The target is a DUF3168 domain-containing protein from Devosia: MTEPSLALQMAIRARLVASPHVMELVEPPNIRDGGTRPEAFPSIILGSAQVETAGHYRTYRNVTVYLDLHIWGETLEATKNVGAAVSKALFGEPDVPGFDLTNGLSVERSIYMTDPSACGHGVVSLRALMGGAI

The starting design is an 84-residue minibinder: SRFRKLREALAKYPDLKEIFEKMKNEAENARDEDVPRILEDGVAEMWHFMKKRGKEPNLIYAVLGQAVEEVIEGVHEARRRRAQ

Predicted complex (target, then binder):
């Protein structure tokens, strides 16, 4: 059984790579798994996740998955533009094999800041209620 | 079909098919924690291949998206088969 946050991460990658809006701004090699600050900008880092048990229903379990996407850009404005494209690409209900996404995937918050090196850093925080057979 | 653009690209470019099949086979046999890196590397390799040969950006993005979707389905099926 695929771990829910990994399953969600993979589905997010599929949506981002398929989006012309995202790919006009970010090259595919710059959509990365893992948390280190990248050398190339703009980039999207598929970041840390939290999985919380939401309930059981006989042979069926729901979890809430929180996943942060980290966006790095040369400027704050570039970073916000990537964040807007990401939010648009993730609107709706991604297909995550093995799981039902009740109420789809939502962007709970987006925070954009300038780090000490003057580049832009964004954190797009996602939430999904994912159901699956045990 | 749902993977039509992927199928057309793989039929046209045997070397691209090799890249895709390697990524898919590796992901299907990998531990869950290794699958994201396999996808990252495979998508980058497919992208470089297609970019070098042309520049239908929307076609490239559609093919890459379908490739990731098919690999995800393959990983899910491989896990399901093992659990039975």
């Amino acid at each position: 059984m695929t771990e829910p946050s990994l399953a969600l991460q993979m589905a997010i990658r599929a949506r981002l790579v398929a989006s012309p809006h995202v790919m006009e701004l970010v090259e595919p090699p710059n959509i990365r798994d893992g948390g280190t600050r990248p050398e190339a900008f703009p980039s999207i880092i598929l970041g840390s996740a939290q999985v919380e048990t939401a309930g059981h229903y006989r042979t069926y379990r729901n979890v809430t998955v929180y996943l942060d996407l980290h966006i790095w850009g040369e400027t704050l404005e570039a970073t916000k533009n990537v964040g807007a494209a990401v939010s648009k690409a993730l609107f709706g209900e991604p297909d995550v094999p093995g799981f039902d996404l009740t109420n789809g995937l939502s962007v709970e918050r987006s925070i954009y800041m300038t780090d000490p090196s003057a580049c832009g850093h964004g954190v797009v925080s996602l939430r999904a209620l994912m159901g699956g057979a045990i | 079909s749902r993977f039509r653009k992927l199928r057309e690209a793989l039929a046209k470019y045997p070397d691209l098919k090799e890249i895709f099949e390697k990524m898919k086979n590796e992901a299907e046999n990998a531990r869950d924690e290794d699958v994201p890196r396999i996808l990252e590397d495979g998508v980058a390799e497919m992208w470089h291949f297609m970019k070098k040969r042309g520049k239908e950006p929307n076609l490239i993005y559609a093919v890459l998206g379908q490739a990731v979707e098919e690999v995800i389905e393959g990983v899910h099926e491989a896990r399901r088969r093992r659990a039975q």

The site runs along a helical face of the target, from Leu6 past Met10, Ala14 and Val17 to Met23. Beside it lie the target's Pro28 and Pro29, the charged Arg13, Arg32 and Asp33, and a loop bearing Asp95 and Pro97. The binder meets this surface mainly with helices 3 and 4. All structures and binding changes here are computed predictions, not laboratory measurements. Each design is compared with its parent, the best design up to that point.

E69Q, in helix 4, is predicted to improve binding. Glu69 only grazes the target's Ala14, whereas Gln69 lies against the target's Asp95 and hydrogen-bonds to its backbone. An amide can donate a hydrogen bond where a carboxylate cannot, although the new bond need not be the cause of the gain. E69Q is carried forward.

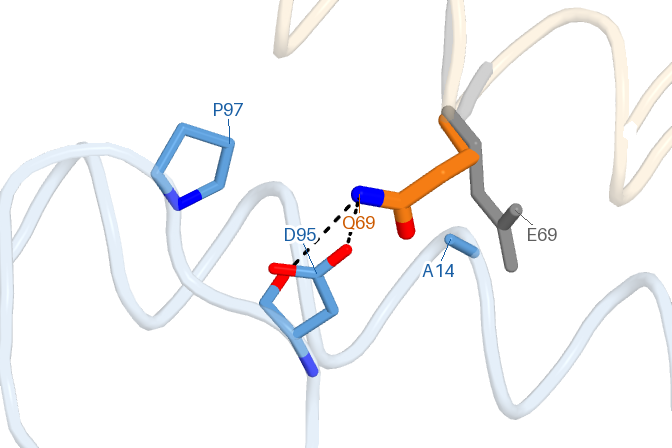
E69Q, with the old side chain in gray, the new one in orange, and target residues Ala14, Asp95 and Pro97 in blue. These views use one predicted model apiece and draw its polar contacts as dashes; some don't hold up in repeat predictions, and the text doesn't count them.

The design combining N58M and I72F is expected to be a much weaker binder. Met58 touches the target's Pro20, as Asn58 does. Ile72 rests on the target's Met10 and Pro97, and Phe72 reaches further, to Ala7, Ala11 and Val96 as well. The ring may be too bulky for this space, but its effect cannot be separated from that of N58M.

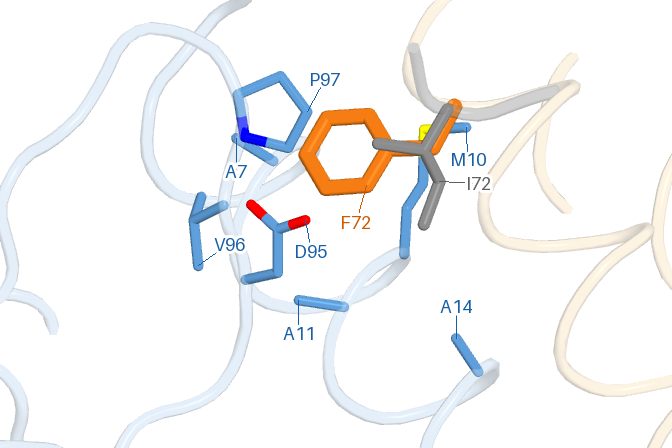
I72F among target residues including Ala7, Met10, Ala11, Val96 and Pro97.

L64K is predicted to destabilize the complex greatly. Leu64 sits against the target's Val17 and Pro28, while the lysine variant cannot be placed reliably on the target. A charge would plausibly be costly among these nonpolar side chains.

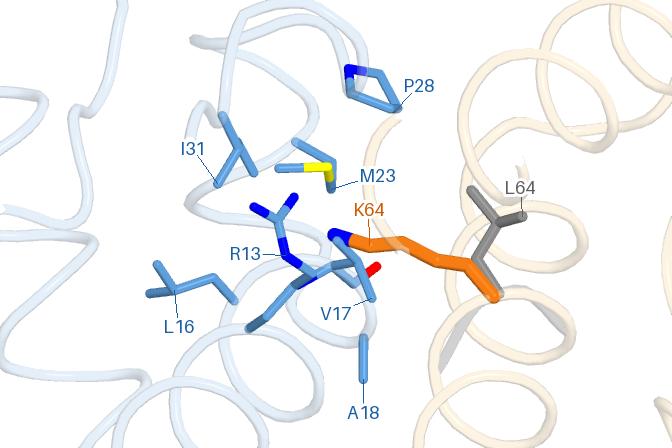
L64K laid onto the parent's pose, near target residues Val17, Met23 and Pro28.

I72R is predicted to impair binding severely. It puts a long, charged side chain where isoleucine meets the target's Met10 and Pro97. Both size and charge may be unwelcome there, though the modelled arrangement is too uncertain to show new contacts.

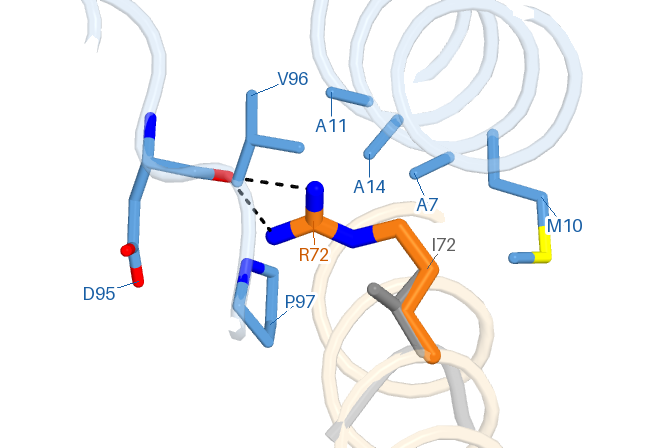
I72R with target residues including Met10, Asp95 and Pro97.

I72V gives a poorer predicted binder. Valine is one carbon smaller than isoleucine, keeps its branch next to the backbone, and still touches the target's Met10 and Pro97. The contacts do not explain the loss.

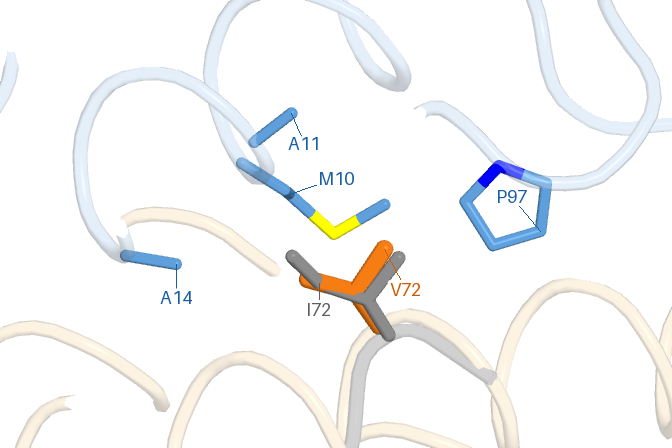
I72V beside the target's Met10, Ala11, Ala14 and Pro97.

V68A, in helix 4, is predicted to diminish binding. Val68 covers the target's Arg13 and Ala14, but alanine reaches only Ala14. Elsewhere the binder loses contacts with the target's Gln9, Pro20 and Pro28 and gains others with Ala11 and Arg13, including a salt bridge from its own Glu40. Valine's two methyl groups may help seat one helix against the other.

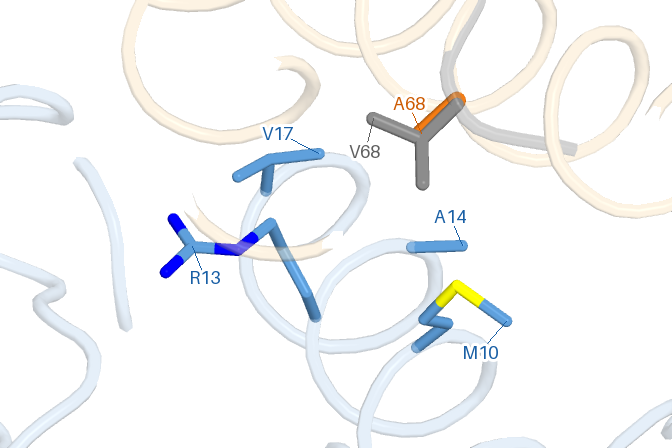
V68A facing the target's Met10, Arg13, Ala14 and Val17.

With L64A, the design is expected to be a far weaker binder. Alanine lacks the branched end with which leucine reaches the target's Val17 and Pro28. No dependable model of the complex emerges, so it is unclear whether lost packing is the cause.

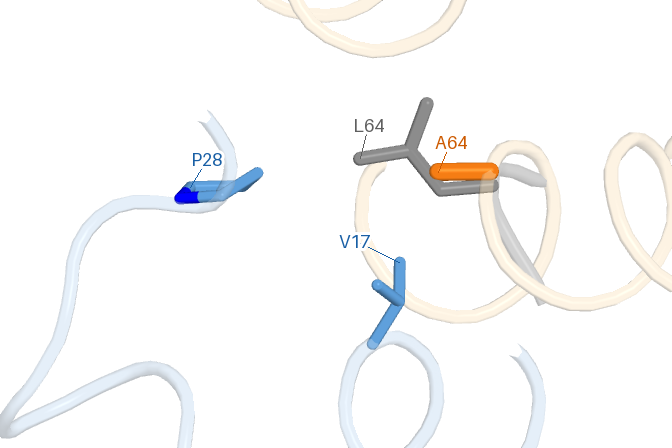
L64A next to the target's Val17 and Pro28.

Q69K is predicted to diminish binding sharply. Lys69 gives up glutamine's hydrogen bond and packing with the target's Asp95 and merely brushes Ala14, while the binder's Asn58 leaves the target's Pro20. Lysine forms no salt bridge despite the nearby acid, and the lost contacts may not account for so large a drop. The parent still carries E69Q alone.

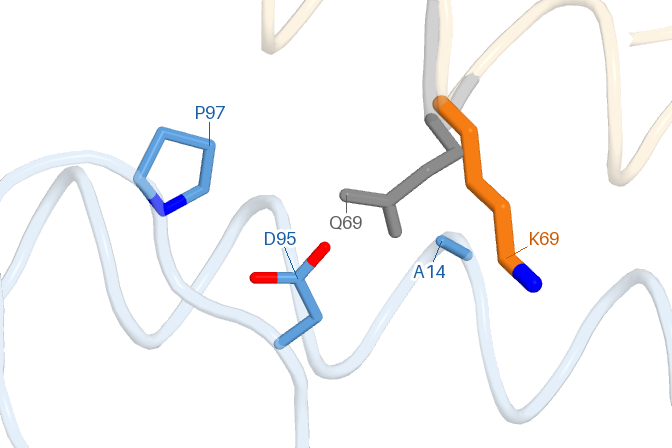
Q69K with the target's Ala14, Asp95 and Pro97.

Together, R2K and E40D are predicted to stabilize the complex. In a binder loop, Lys2 keeps arginine's salt bridge to the target's Asp95. In helix 3, Asp40 retains glutamate's salt bridge to the target's Arg32 and hydrogen bond to the Asp33 backbone, and adds a salt bridge to Arg13. The backbone of the binder's Pro36 also gains a hydrogen bond to that arginine, and the binder's Val35 meets the target's Leu6. The shorter acid may let helix 3 settle closer, but neither substitution is tested alone. Both are carried forward.

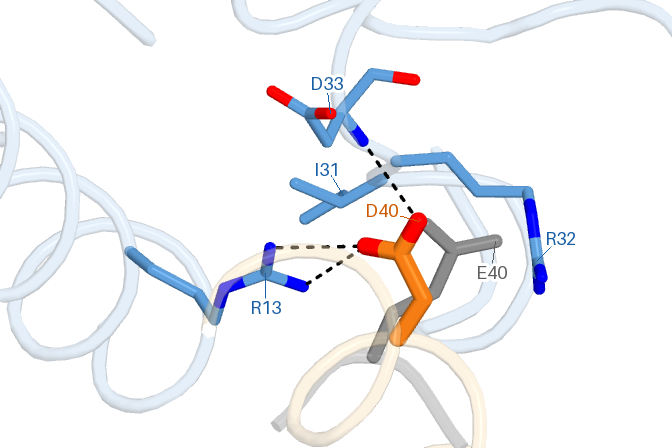
E40D among the target's Arg13, Ile31, Arg32 and Asp33.

A44L, in helix 3, is predicted to impair binding. Alanine and leucine both touch only the target's Pro29, so the added bulk finds no new partner. A small side chain probably fits better against this rigid loop residue.

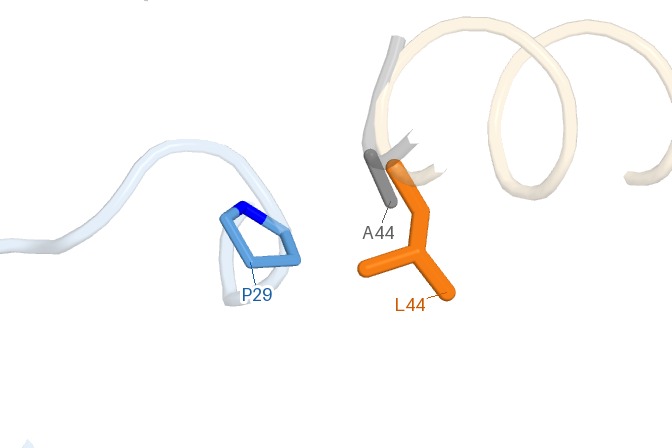
A44L opposite the target's Pro29.

I72A is predicted to boost binding. Ala72 gives up the target's Ala11 but keeps Met10 and Pro97. Elsewhere, the binder's Asp32 gains a hydrogen bond to the backbone of the target's Glu3, and its Asn58 and His76 reach the target's Pro20 and Gly98, respectively. Since valine is a loss on the earlier parent, smaller is not simply better. Alanine is also unbranched and favors helices, which may ease the fit of helix 4. This design becomes the parent.

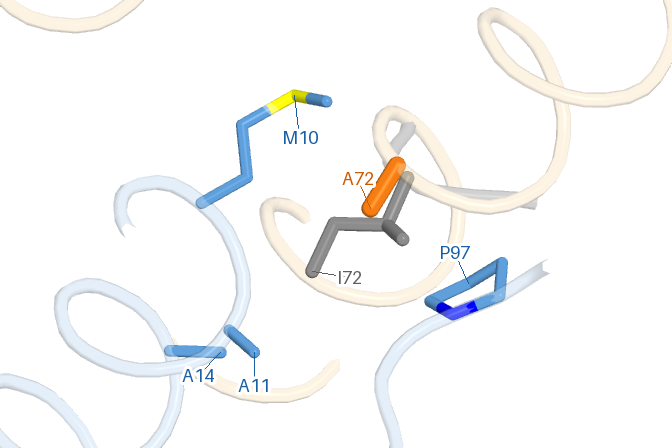
I72A with the target's Met10, Ala11, Ala14 and Pro97.

D32N, in helix 3, leaves predicted binding about the same. The binder's Asn32 stays against the target's Leu6 but drops the hydrogen bond to the Glu3 backbone, suggesting that neither this bond nor the charge matters much. The parent is kept.

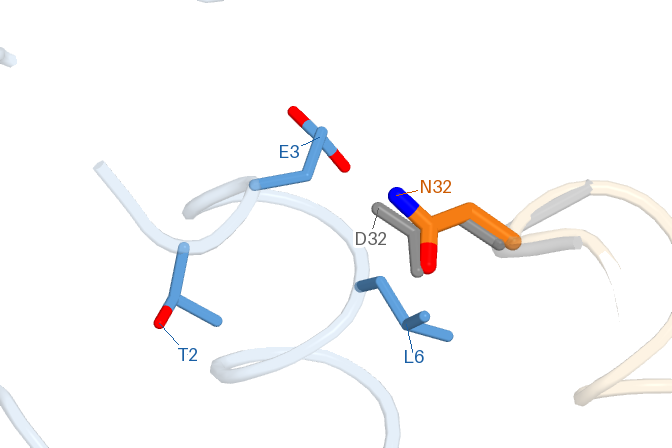
D32N near the target's Thr2, Glu3 and Leu6.

E73A makes no clear difference to predicted binding and is not adopted. It removes a negative charge close to the target's Asp95, but also most of the contact with Pro97, and the binder's Gln69 no longer rests on Asp95. Relief from repulsion may be offset by lost packing.

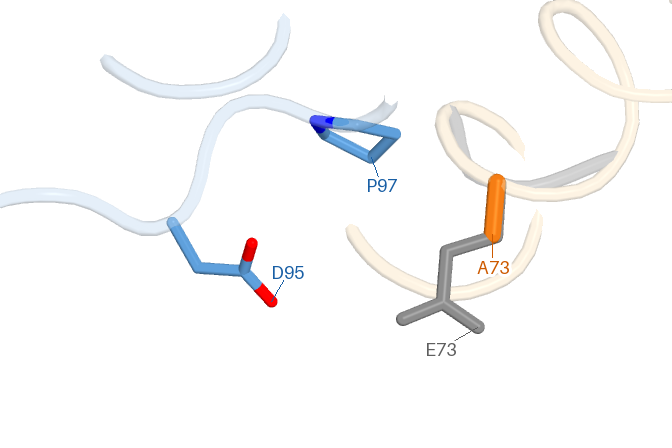
E73A beside the target's Asp95 and Pro97.

The D40N design is expected to bind about as well as the parent, which stays. Asn40 trades the salt bridges with the target's Arg13 and Arg32 for a hydrogen bond to Arg13, while still touching Arg32 and bonding to the Asp33 backbone. The binder's Asp41 also loses its salt bridge to the target's Arg32. Size and hydrogen bonding seem to count for more than charge here.

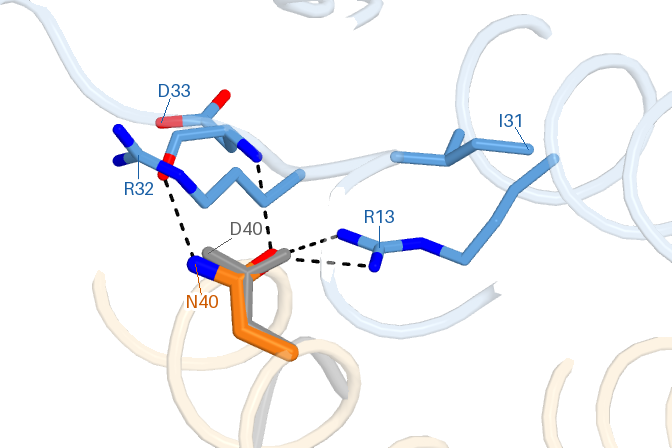
D40N with the target's Arg13, Ile31, Arg32 and Asp33.

Pairing D32F with D40W gives a much poorer predicted binder. Phe32 keeps the target's Leu6 but loses the bond to Glu3. Trp40 lies on the target's Arg13, Ile31 and Arg32 without any of aspartate's polar interactions, and the binder's Pro36, Asp41 and Arg79 lose contacts too. Disruption of the polar cluster by a large ring is a plausible cause, though either substitution could contribute.

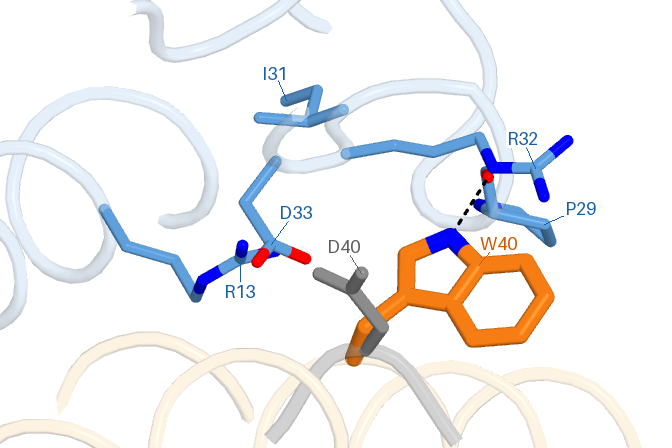
D40W among the target's Arg13, Pro29, Ile31, Arg32 and Asp33.

L64G is predicted to leave the stability of the complex roughly unchanged. Gly64 loses the target's Pro28 and scarcely reaches Val17, while the binder's Tyr61 replaces its Asn58 on the target's Pro20. The contacts do not explain why glycine is tolerated when alanine is not, although this parent also carries R2K, E40D and I72A, which may make it more forgiving. Leu64 is retained.

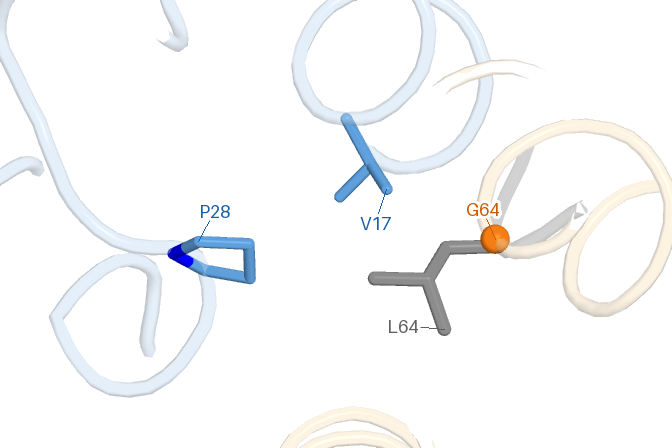
L64G next to the target's Val17 and Pro28.

Combining G65W and R79L, both in helix 4, has little net effect on predicted binding. Trp65 covers the target's Ala14, Val17 and Ala18, which glycine hardly touches, and Leu79 keeps arginine's contacts with the target's Met1 and Thr2. Meanwhile the binder loses the Lys2 salt bridge, the Asp32 hydrogen bond and the Asn58 contact. Gains and losses may cancel, and neither substitution is kept.

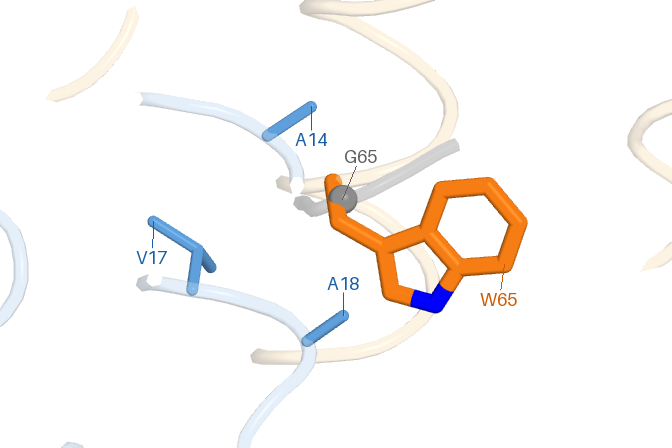
G65W over the target's Ala14, Val17 and Ala18.

Q69D yields a comparable predicted binder and is not carried forward. Asp69 loses glutamine's hydrogen bonds and packing with the target's Asp95 and only skims Ala14. Those bonds therefore appear dispensable in this parent, and neither contacts nor charge alone explain the preferences at position 69.

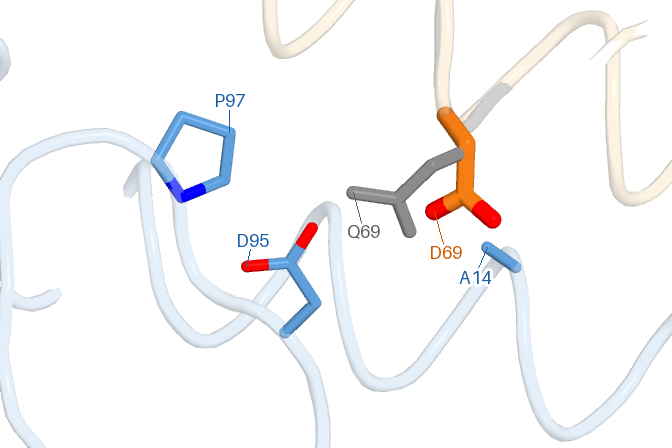
Q69D with the target's Ala14, Asp95 and Pro97.

The best design overall carries R2K, E40D, E69Q and I72A. Its interface is modelled with confidence, and it is expected to be a much stronger binder than the start: SKFRKLREALAKYPDLKEIFEKMKNEAENARDEDVPRILDDGVAEMWHFMKKRGKEPNLIYAVLGQAVQEVAEGVHEARRRRAQ

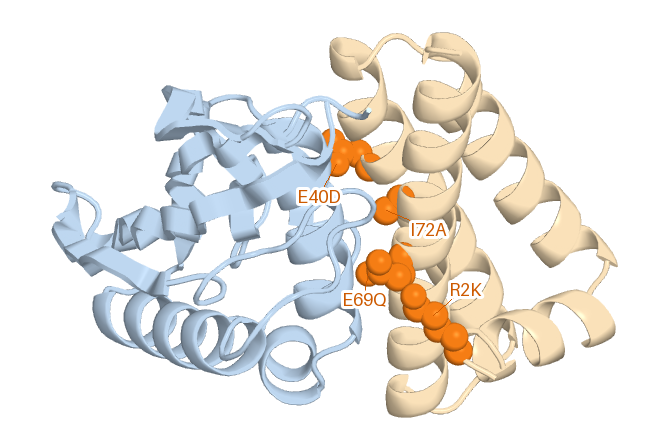
The whole final complex, with the target in pale blue, the binder in pale orange and the side chains that differ from the start as orange spheres.

Against this target, the predictions favor two closely fitting helices with compact side chains at the tight spots. On binder helix 3, position 40 does best with a short polar residue, aspartate or asparagine, that engages the target's Arg13, Arg32 and Asp33. Alanine is preferred to leucine at binder position 44. The binder's Pro36, Leu39, Trp47 and Tyr61 supply further packing, though their alternatives are untested.

On helix 4, the predictions favor valine at 68 over the target's Arg13 and Ala14, and alanine at 72 against its Met10 and Pro97. Glutamine suits binder position 69, with aspartate comparable in the best design. Leucine is the safest choice at 64, although that design tolerates glycine. The predictions argue against lysine at 64 or 69, alanine at 64 or 68, and arginine or valine at 72. Aromatic rings at 32, 40 and 72 are also suspect, but appear only in paired substitutions. Extra contacts alone are a poor guide to predicted binding, and a result on one parent is worth rechecking on another.